Q: The target is the PilT protein domain protein from Geobacteraceae, with this sequence: MVSVDTNLVVRLLVNDDPAQTNKVAALFTAEKIFIAKTVVLETEWILRGVYNLDRNTTNSALRKLLSLEQVIVEDESILFDALDNHLQGVDFADALHLSSSHRAATFATFDAKFKSTAKKLSLKPTVITP
The binder starts as this 73-residue design: NARRRRRFRQVLRLIPDFVLMLFGQHPSNPEARRLKEKFEKRFDEAEAKGDFKAMFEVSNEARKAYEEWKRNN

The two are predicted to dock like this:
């Protein structure tokens, strides 16, 4: 099993360097691949911020990557819960933070939009202003 | 073997899916739709032949075509 960094994931998805992408494709074919939550988080903001993918397209690309039979993702249920909430309008970082916080009674933020959206969607833990 | 070949095809299909998604973000633009359809056909033809080198080449061409289209639109 091989854990991969964000650069390998981006090469595979984007193919902006065919020689490197071919090497990554070979690795994903030959090995079980582990993807950390922080790599998924970093991949999302690169696709959105660098490649200007919209919400639905970014969400679809991440789901396809994480659904490969050889891919084992850290805290799979947490990541897919975050992707579900992201599709409903929550920024991915906020969704992942909230999905990772189910041990807490509340989630505190200064982000009024995140709080309002989380309340509308009945997300847990309850989002509060400190 | 069959599992390894299946894994390889699934991994390779991510690449054309991404570049086709780039064009798919502009559904009302006639040229973006035409380019998406053109490259979608070329990806399908290369995949059907098992020509994986061609799939990488078509993807790079499609990404360059998208960047050029984006600069002009």
């Amino acid at each position: 099993m091989v854990s991969v960094d964000t650069n390998l994931v981006v090469r595979l998805l984007v193919n902006d360097d065919p020689a490197q992408t071919n090497k990554v494709a070979a690795l994903f074919t030959a090995e079980k691949i582990f993807i950390a939550k922080t790599v998924v988080l970093e991949t999302e903001w690169i696709l959105r911020g660098v490649y200007n993918l919209d919400r639905n397209t970014t969400n679809s690309a991440l789901r396809k990557l994480l659904s490969l039979e050889q891919v084992i993702v850290e805290d799979e249920s947490i990541l897919f819960d975050a992707l579900d909430n992201h599709l409903q309008g929550v920024d991915f970082a906020d969704a992942l933070h909230l999905s990772s916080s189910h041990r807490a009674a509340t989630f505190a933020t200064f982000d009024a939009k995140f709080k309002s959206t989380a309340k509308k969607l009945s997300l847990k833990p309850t989002v509060i202003t400190p | 073997n069959a599992r390894r070949r299946r894994r390889f095809r699934q991994v390779l299909r991510l690449i054309p899916d991404f570049v086709l998604m780039l064009f798919g973000q502009h559904p009302s633009n006639p040229e973006a739709r035409r380019l998406k359809e053109k490259f979608e056909k070329r990806f399908d033809e290369a995949e059907a032949k098992g020509d994986f080198k061609a799939m990488f080449e078509v993807s790079n061409e499609a990404r360059k075509a998208y960047e050029e289209w984006k600069r002009n639109n």
All structures and effects discussed here are computed by a prediction model, not measured, and may not reflect real binding. The first candidate carries four mutations: phenylalanine 8 to methionine, glutamine 10 to methionine and valine 11 to isoleucine on helix 1, and phenylalanine 56 to threonine on helix 3. How does it compare?

A: Predicted affinity is about the same, so the starting design remains the working design. Met8 still rests on the target's Thr29, as Phe8 did. Met10 settles on Leu68, where Gln10 had only grazed Leu68 and Glu69, and Ile11 adds Thr29 to the Ala25 and Phe28 contacts of Val11. On the other side, Thr56 loses Thr21 and keeps only a light touch on Asn22, while the binder's Ser59 drops its hydrogen bond to Asn15. The likely reading is that greasy contacts gained on helix 1 offset those lost with the smaller side chain on helix 3.

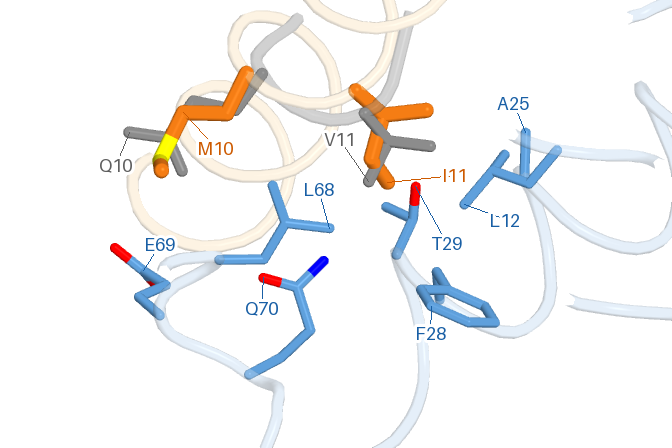
Valine 11 to isoleucine and glutamine 10 to methionine, with the old side chains gray, the new ones orange and target residues including Ala25, Phe28, Thr29 and Leu68 blue. Throughout, dashed lines are the polar contacts of just the one model drawn; the discussion ignores those that don't recur across predictions.

Q: The next candidate changes helix 1 only: arginine 3 to histidine, phenylalanine 8 to histidine, glutamine 10 to tyrosine and glutamine 25 to arginine. What happens?

A: It is predicted to bind worse, and none of the four is kept. In the working design, Arg3 and Gln10 touch the target lightly, Phe8 lies on Thr29, and Gln25 contacts Leu53 and Asp54 and hydrogen-bonds to the backbone of Asp54. The model gives no dependable position for the variant, so its new contacts are unknown. An arginine near Asp54 might look attractive on charge alone, yet the result is poorer, and the known contacts don't say which mutation is responsible.

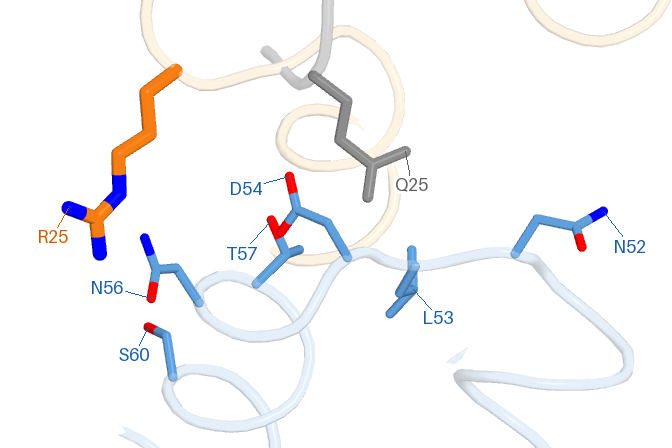
Glutamine 25 to arginine, with the variant laid onto the earlier design's position near the target's Leu53, Asp54 and Thr57.

Q: Now a pair: glutamine 10 to asparagine on helix 1 and phenylalanine 56 to tyrosine on helix 3. Better, worse or neither?

A: Neither: the prediction is close to level, and the working design is unchanged. Asn10 grazes Leu68 and Glu69 just as Gln10 did. Phe56 sat against Thr21 and Asn22, whereas Tyr56 leans lightly towards Asn15 and Pro18. The binder's Asp17, which already pairs with the target's Lys64, also gains closer contact with it. Position 56 appears to lie at a forgiving edge, where one aromatic ring can stand in for another.

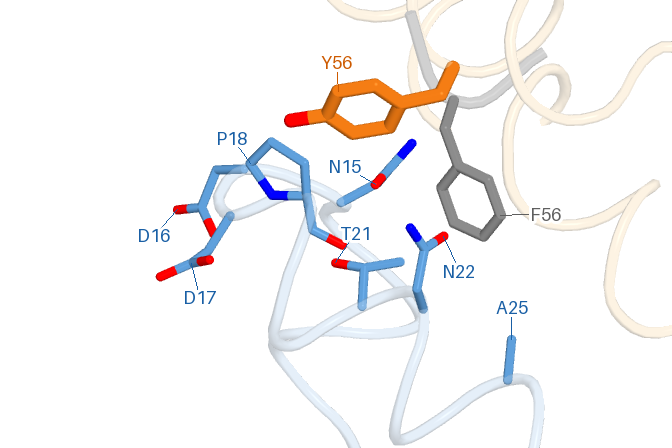
Phenylalanine 56 to tyrosine, beside the target's Asn15, Pro18, Thr21 and Asn22.

Q: Two mutations on helix 1 come next: valine 11 to isoleucine and methionine 21 to lysine. What does the model expect?

A: The pair is expected to reduce affinity, so Val11 and Met21 stay. Val11 contacts Ala25 and Phe28, and Met21 covers Thr57, Ala61 and Lys64. No trustworthy placement exists for the new side chains. Since isoleucine 11 also appeared in the first candidate without a net loss, the lysine is the likelier problem: it would bring a positive charge close to the target's own Lys64.

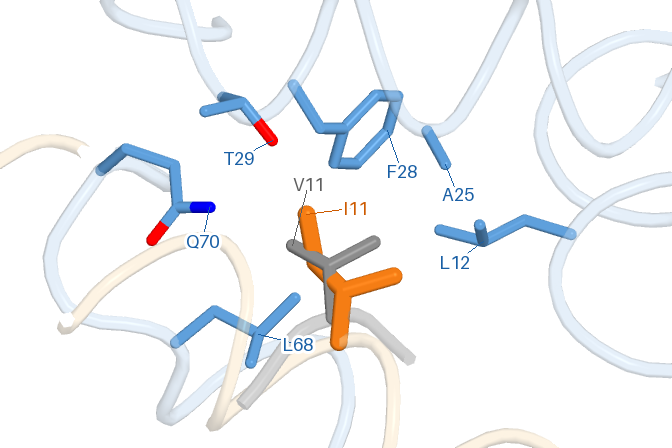
Valine 11 to isoleucine, near the target's Ala25, Phe28 and Thr29.

Q: This candidate has arginine 7 to lysine, valine 11 to isoleucine and leucine 14 to valine on helix 1, plus phenylalanine 56 to leucine on helix 3. Where does it land?

A: Roughly level with the working design, which is retained. Arg7 forms a salt bridge with Glu69 and also touches Thr29 and Gln70; Leu14 lies against Leu12, Lys64 and Leu68; Phe56 meets Thr21 and Asn22. The variant's own contacts can't be read reliably. Still, every mutation preserves the broad character of its side chain, positive for positive and nonpolar for nonpolar, which may be why the set as a whole costs little.

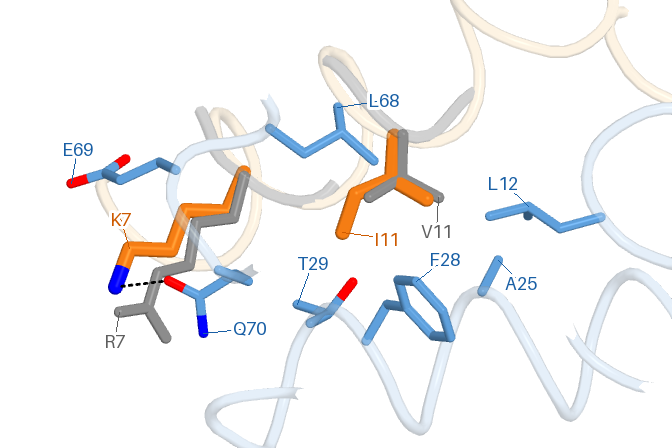
Valine 11 to isoleucine and arginine 7 to lysine, near the target's Phe28, Thr29, Glu69 and Gln70.

Q: Next are arginine 3 to tyrosine, arginine 4 to tyrosine and phenylalanine 18 to glutamine on helix 1, with arginine 63 to asparagine on helix 3. How does this one fare?

A: Predicted affinity is lower, and all four mutations are dropped. Phe18 is the most buried of these residues, surrounded by the target's Leu13, Val14, Leu47 and Leu53. Arg4 lies on Ala30, Arg63 on Asp16, and Arg3 only brushes Glu69. The model can't place the replacements with any certainty, but a polar glutamine is probably a poor match for so nonpolar a pocket. The three lost arginines may contribute too; nothing here separates them.

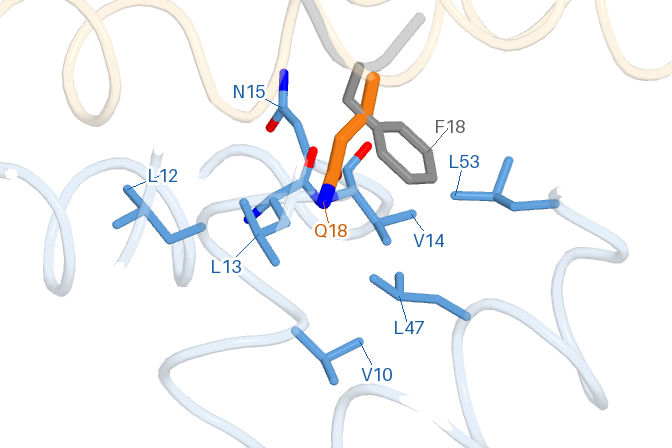
Phenylalanine 18 to glutamine, with the variant laid onto the earlier design's position among the target's Leu13, Val14, Leu47 and Leu53.

Q: Two helix 3 mutations together: phenylalanine 56 to tyrosine and arginine 63 to lysine. What is the effect?

A: Little or none, so Phe56 and Arg63 remain. Tyr56 moves from Thr21 and Asn22 to Asn15 and Pro18. Lys63 gives up Arg63's contact with Asp16 but hydrogen-bonds to the backbone of Val14 and Asn15. Elsewhere, Arg6 gains contact with Glu69 and Asp17 with Lys64, while Phe8 leaves Thr29, Leu14 leaves Lys64 and Phe18 leaves Leu47. Gains and losses seem to balance, and lysine keeps the positive charge at position 63.

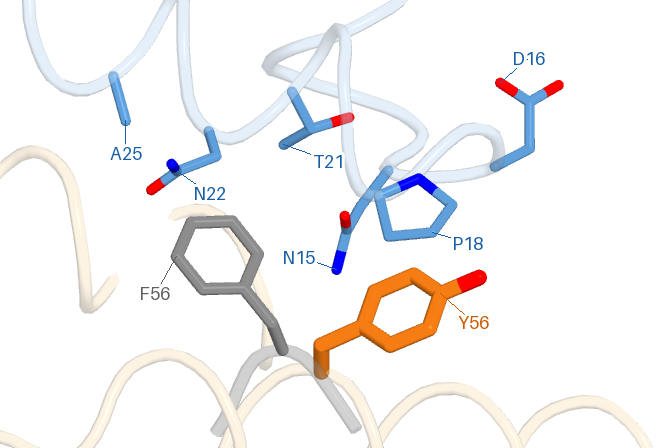
Phenylalanine 56 to tyrosine, beside the target's Asn15, Pro18, Thr21 and Asn22.

Q: Consider three arginines on helix 1 becoming lysine, at positions 3, 4 and 7, along with phenylalanine 18 to tyrosine. Does the prediction move?

A: It moves down: this candidate is predicted to bind worse, and the working design stands. The lysines keep the positive charge that Arg7 uses to pair with Glu69, though they may not reproduce every arginine contact. Tyr18 keeps the aromatic ring but adds a hydroxyl group among Leu13, Val14, Leu47 and Leu53, a plausible cost in nonpolar surroundings. With no reliable view of the variant's contacts, the blame can't be divided.

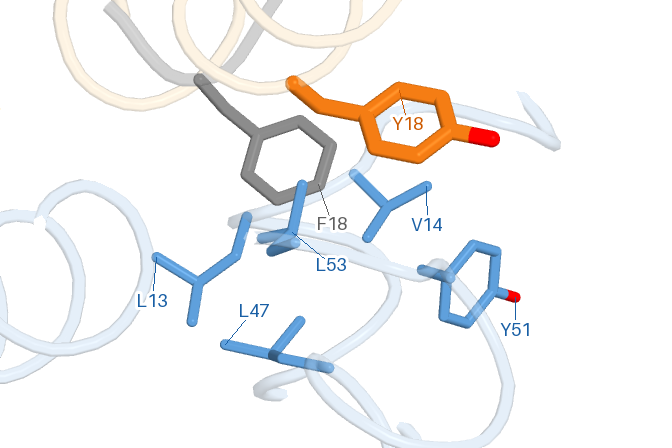
Phenylalanine 18 to tyrosine, near the target's Leu13, Val14, Leu47 and Leu53.

Q: What about phenylalanine 18 to histidine on helix 1 together with asparagine 60 to aspartate on helix 3?

A: The combination is expected to reduce affinity, and neither mutation is carried forward. Phe18 fills the nonpolar pocket already described, and Asn60 rests on the target's Pro18. Where the new side chains go is uncertain. Histidine is more polar than phenylalanine, which probably suits that pocket less well, but the share owed to Asp60 is unknown.

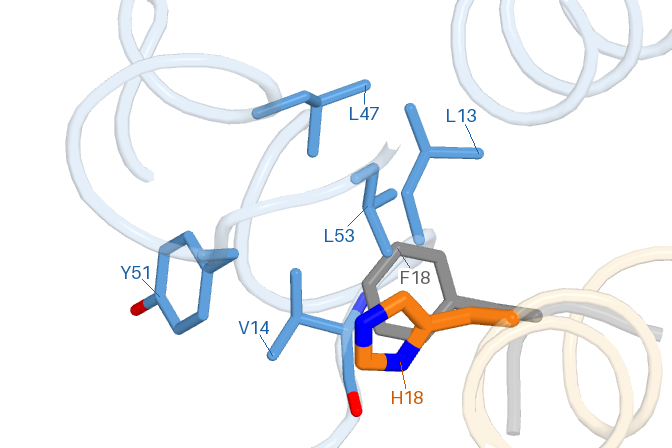
Phenylalanine 18 to histidine, near the target's Leu13, Val14, Leu47 and Leu53.

Q: The next candidate has glycine 50 to glutamate, in a loop, and asparagine 60 to serine on helix 3. What is predicted?

A: Predicted affinity is higher, and both mutations enter the working design. The contacts offer only a partial account. Residue 50 has no steady contact with the target before or after, and Ser60 loses Asn60's hold on Pro18. Meanwhile the binder's Phe52 gains Asn22 and Ala25, and Arg6 gains Glu69, against the loss of Phe8 from Thr29 and Phe18 from Leu47. The Phe52 contacts may help, but the two mutations can't be credited separately.

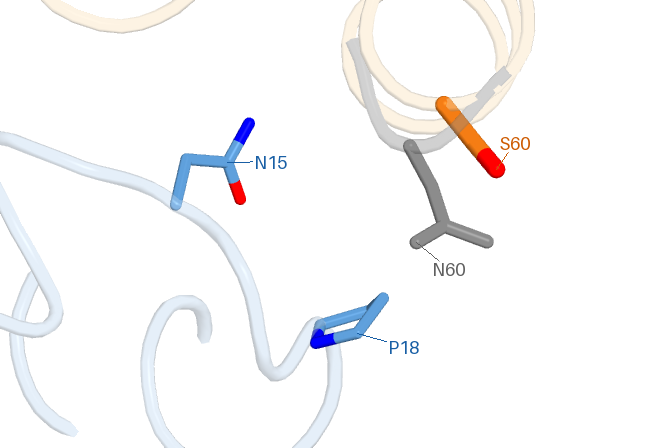
Asparagine 60 to serine, near the target's Asn15 and Pro18.

Q: From that updated design, four helix 1 positions change: arginine 7 to histidine, glutamine 10 to isoleucine, phenylalanine 18 to aspartate and leucine 22 to alanine. How does it compare?

A: Far worse, according to the prediction, and all four are rejected. Arg7 touches Thr29, Glu69 and Gln70, and Gln10 now hydrogen-bonds to the backbone of Glu69. Phe18 sits among Leu13, Val14, Tyr51 and Leu53, the last of which Leu22 also grazes. The variant's placement is unclear, but a charged aspartate in that largely nonpolar pocket is a likely contributor to the large drop. The other three mutations may add to it.

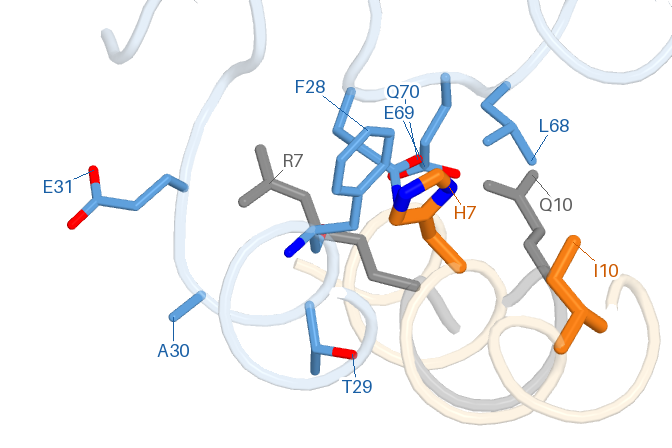
Arginine 7 to histidine and glutamine 10 to isoleucine, laid onto the earlier design's position near the target's Thr29, Leu68, Glu69 and Gln70.

Q: Next, methionine 21 to leucine and glutamine 25 to glutamate, both on helix 1. What does this pair do?

A: It is predicted to bind worse, so Met21 and Gln25 stay for now. Met21 covers Thr57, Ser60, Ala61 and Lys64. Gln25 contacts Leu53, Asp54 and Thr57, with hydrogen bonds to Thr57 and to the backbone of Asp54. A negative glutamate near the target's Asp54 could cause some repulsion, but the new contacts are too uncertain to confirm it.

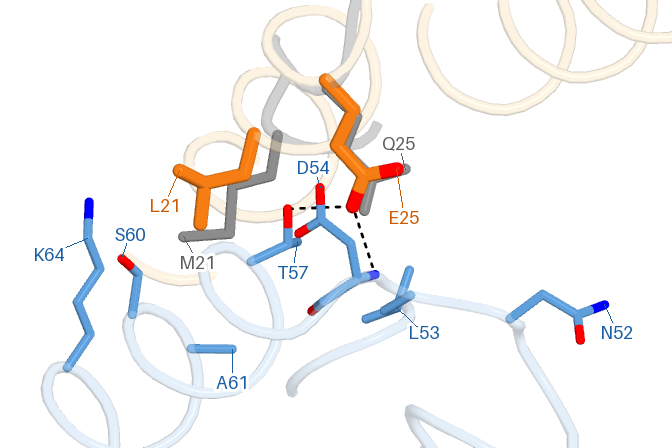
Glutamine 25 to glutamate and methionine 21 to leucine, near the target's Leu53, Asp54, Thr57 and Ser60.

Q: Now those same two mutations appear alongside phenylalanine 8 to arginine and phenylalanine 18 to valine. Does the company matter?

A: It does: this candidate is predicted to bind better, and all four mutations join the working design. Arg8 lies on Thr29, which Phe8 only grazed. Val18 holds Leu13 and gains Ala61 while giving up Val14, Tyr51 and Leu53. Leu21 keeps only Ser60, and Glu25 keeps its hydrogen bonds to Thr57 and the Asp54 backbone despite the like charge nearby. Leu14 and Ile15 also pick up nonpolar neighbours, Leu13 and Leu65 for the first and Leu12 for the second. Because leucine 21 and glutamate 25 ranked worse without the other two, the improvement depends on arginine 8, valine 18 or both. Val18 is at least still nonpolar, as its pocket seems to require.

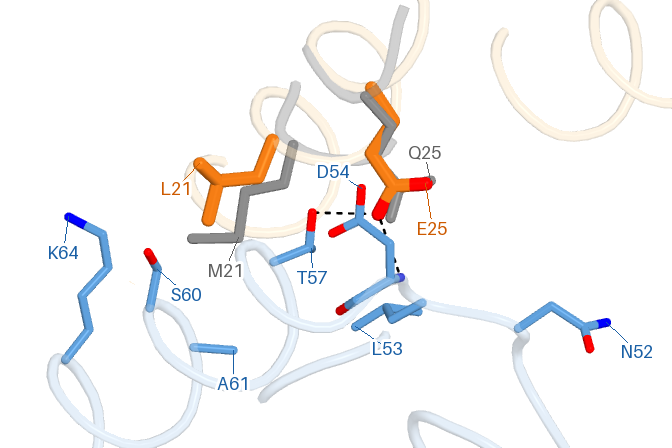
Glutamine 25 to glutamate and methionine 21 to leucine, near the target's Leu53, Asp54, Thr57 and Ser60.

Q: Starting from there, valine 18 becomes tryptophan and glutamate 25 becomes arginine. What follows?

A: A large predicted loss of affinity, so Val18 and Glu25 are kept. Val18 contacts Leu13 and Ala61; Glu25 reaches Asp54 and Thr57. The model doesn't settle on a position for the replacements. Tryptophan is much bulkier than valine, and bigger than the original phenylalanine, so crowding is a reasonable suspicion. Arginine 25 would oppose Asp54 in charge, yet that evidently doesn't rescue the pair.

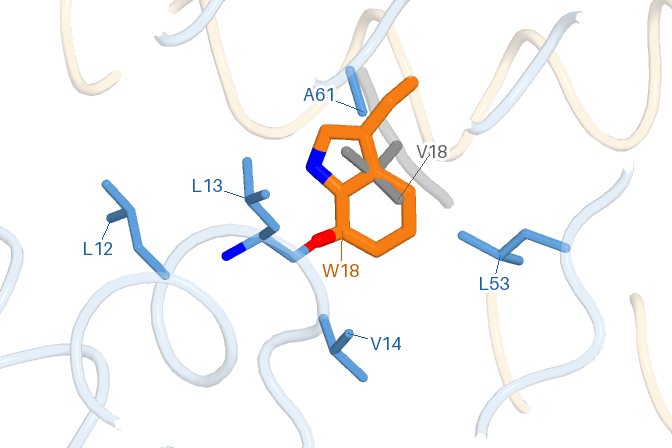
Valine 18 to tryptophan, near the target's Leu13, Val14, Leu53 and Ala61.

Q: Four mutations next: leucine 21 to lysine, leucine 22 to methionine and glutamate 25 to asparagine on helix 1, and arginine 63 to methionine on helix 3. Up or down?

A: Down: predicted affinity is lower, and the working design is unchanged. Lys21 trades Ser60 for Thr57, and Met22 stays on Leu53 like Leu22. Asn25 still hydrogen-bonds to Asp54 and Thr57 but loses its other contacts there. Met63 keeps Val14 and adds Asp16, Phe56 gains Asn15, and Ile15 lets go of Thr21. The binder's Glu67 also ends up near Asp16, negative beside negative. Lysine 21, in a region that includes the target's Lys64, is a plausible liability, though not an isolated one.

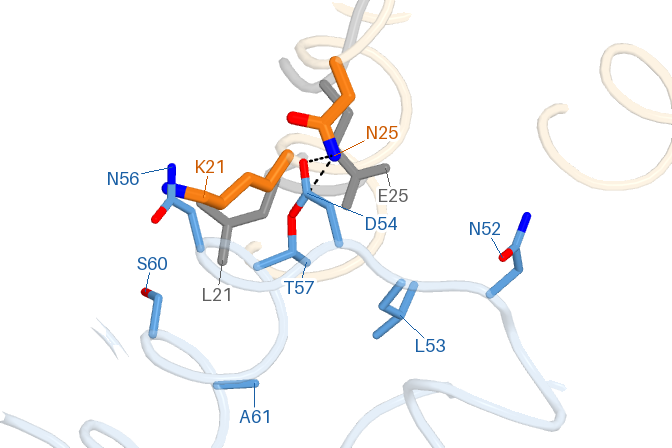
Glutamate 25 to asparagine and leucine 21 to lysine, near the target's Leu53, Asp54, Thr57 and Ser60.

Q: What if arginine 7 on helix 1 becomes glutamate and arginine 63 on helix 3 becomes valine?

A: The candidate is predicted to bind far worse, and both arginines stay. Arg7 had a salt bridge with Glu69 plus contacts with Thr29 and Gln70. Glu7 keeps only Gln70 and sets a negative charge against Glu69, so attraction probably turns into repulsion. Val63 shifts from Val14 to Asn15, and Glu25 loses some contact with Thr57. The charge reversal is the clearest likely cause, but the loss of Arg63 may share in it.

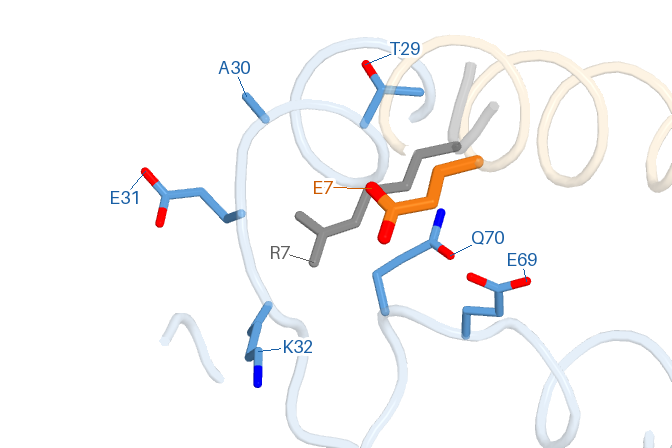
Arginine 7 to glutamate, near the target's Thr29, Glu69 and Gln70.

Q: The next pair is leucine 22 to methionine on helix 1 and phenylalanine 39 to tyrosine on helix 2. What is its effect?

A: This pair is expected to enhance affinity, and both mutations are adopted. Met22 keeps the contact with Leu53, one nonpolar side chain replacing another. Residue 39 has no steady contact with the target in either form. The only new contact is Glu25 touching Leu53. That is a small change, so the contacts don't fully explain the gain or show which mutation supplies it.

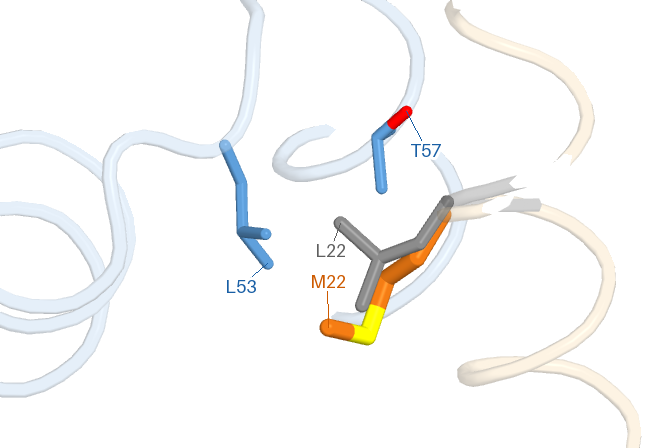
Leucine 22 to methionine, near the target's Leu53 and Thr57.

Q: With those in place, a candidate brings arginine 4 to histidine, arginine 8 to lysine and valine 18 to threonine on helix 1, and serine 60 to asparagine on helix 3. How does it do?

A: It is predicted to bind worse, and none of the four is accepted. His4 moves from Ala30 to Thr29, while Lys8 stays on Thr29. Asn60 keeps Ser60's hydrogen bond to Asn15 and adds contact with Pro18. Thr18 hydrogen-bonds to the backbone of Leu13 but loses Ala61, and Arg63 loses Val14. Threonine is close to valine in size but more polar, so the poorer fit at position 18 may matter most, though the four aren't separated.

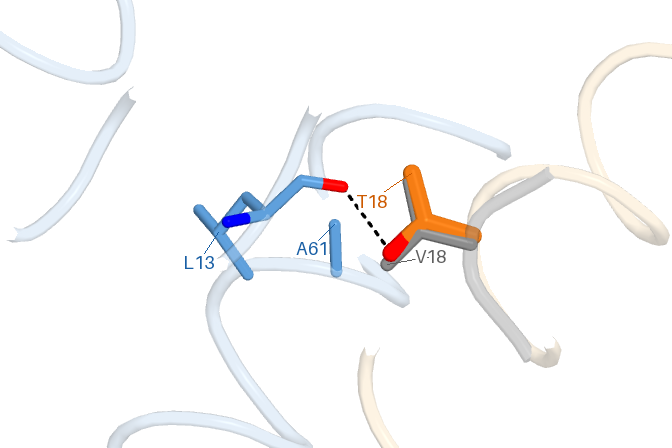
Valine 18 to threonine, near the target's Leu13 and Ala61.

Q: And leucine 12 to valine on helix 1 with lysine 41 to glutamine on helix 2?

A: Predicted affinity is far lower, and the working design stays as it is. Neither position touches the target before or after. The recorded loss is at Arg63, which no longer contacts Val14 or hydrogen-bonds to its backbone. How two mutations away from the interface lead to so large a drop isn't explained by the contacts.

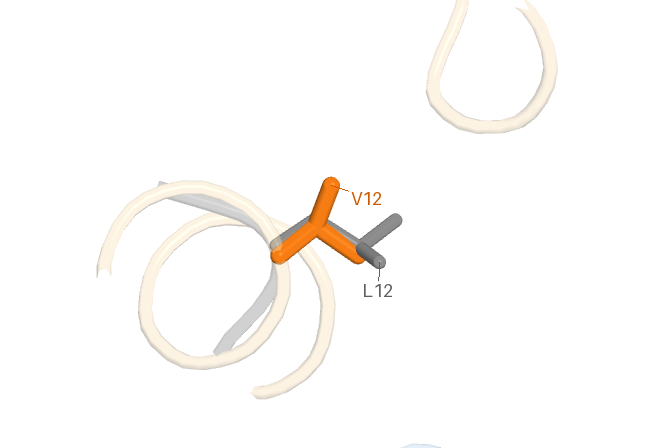
Leucine 12 to valine, at a position with no target residue close enough to be drawn.

Q: Which design is the overall best, then?

A: The working design as it now stands, predicted to bind far better than the starting one. It differs by arginine 8, valine 18, leucine 21, methionine 22, glutamate 25, tyrosine 39, glutamate 50 and serine 60. Its sequence is: NARRRRRRRQVLRLIPDVVLLMFGEHPSNPEARRLKEKYEKRFDEAEAKEDFKAMFEVSSEARKAYEEWKRNN

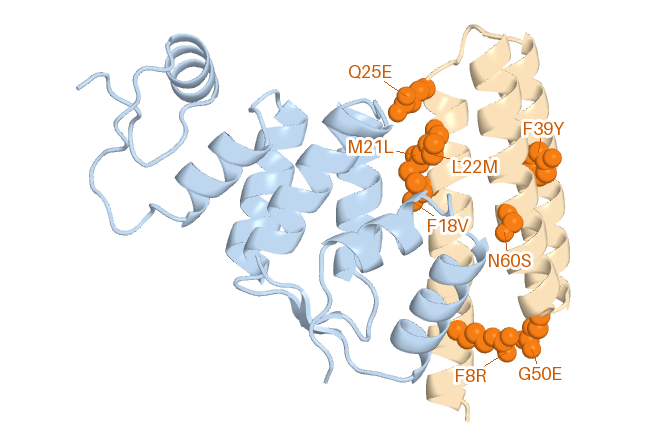
The whole final complex, with the target pale blue, the binder pale orange and the side chains that differ from the start shown as orange spheres.

Q: What does this target want from a binder?

A: The predictions favor a helix 1 that carries most of the interface, with helix 3 supporting it. At position 7, they favor a positive side chain facing Glu69; glutamate there came with a large loss. Position 18 calls for a nonpolar side chain of moderate size, touching Leu13 and Ala61. Every polar or charged replacement there, and the bulky tryptophan, sat in a candidate that ranked lower, though always with other mutations. Nonpolar residues also suit positions 11, 14, 15 and 22, near Ala25, Phe28, Leu12 and Leu53.

Position 21 favors leucine or methionine, and lysine is best avoided near Lys64. Position 25 depends on context: glutamate belongs to the best design but ranked worse without arginine 8 and valine 18, while both arginine candidates did poorly. On helix 3, position 56 tolerates several side chains, and position 63 seems to prefer a positive one that can reach Val14 and Asn15. Serine 60 is favored, with less certainty.

Finally, positions that never touch the target still deserve care, since changes at 12 and 41 together came with a large predicted loss. Most of these mutations were judged in groups, so each lesson is a lead to test singly, not a settled rule.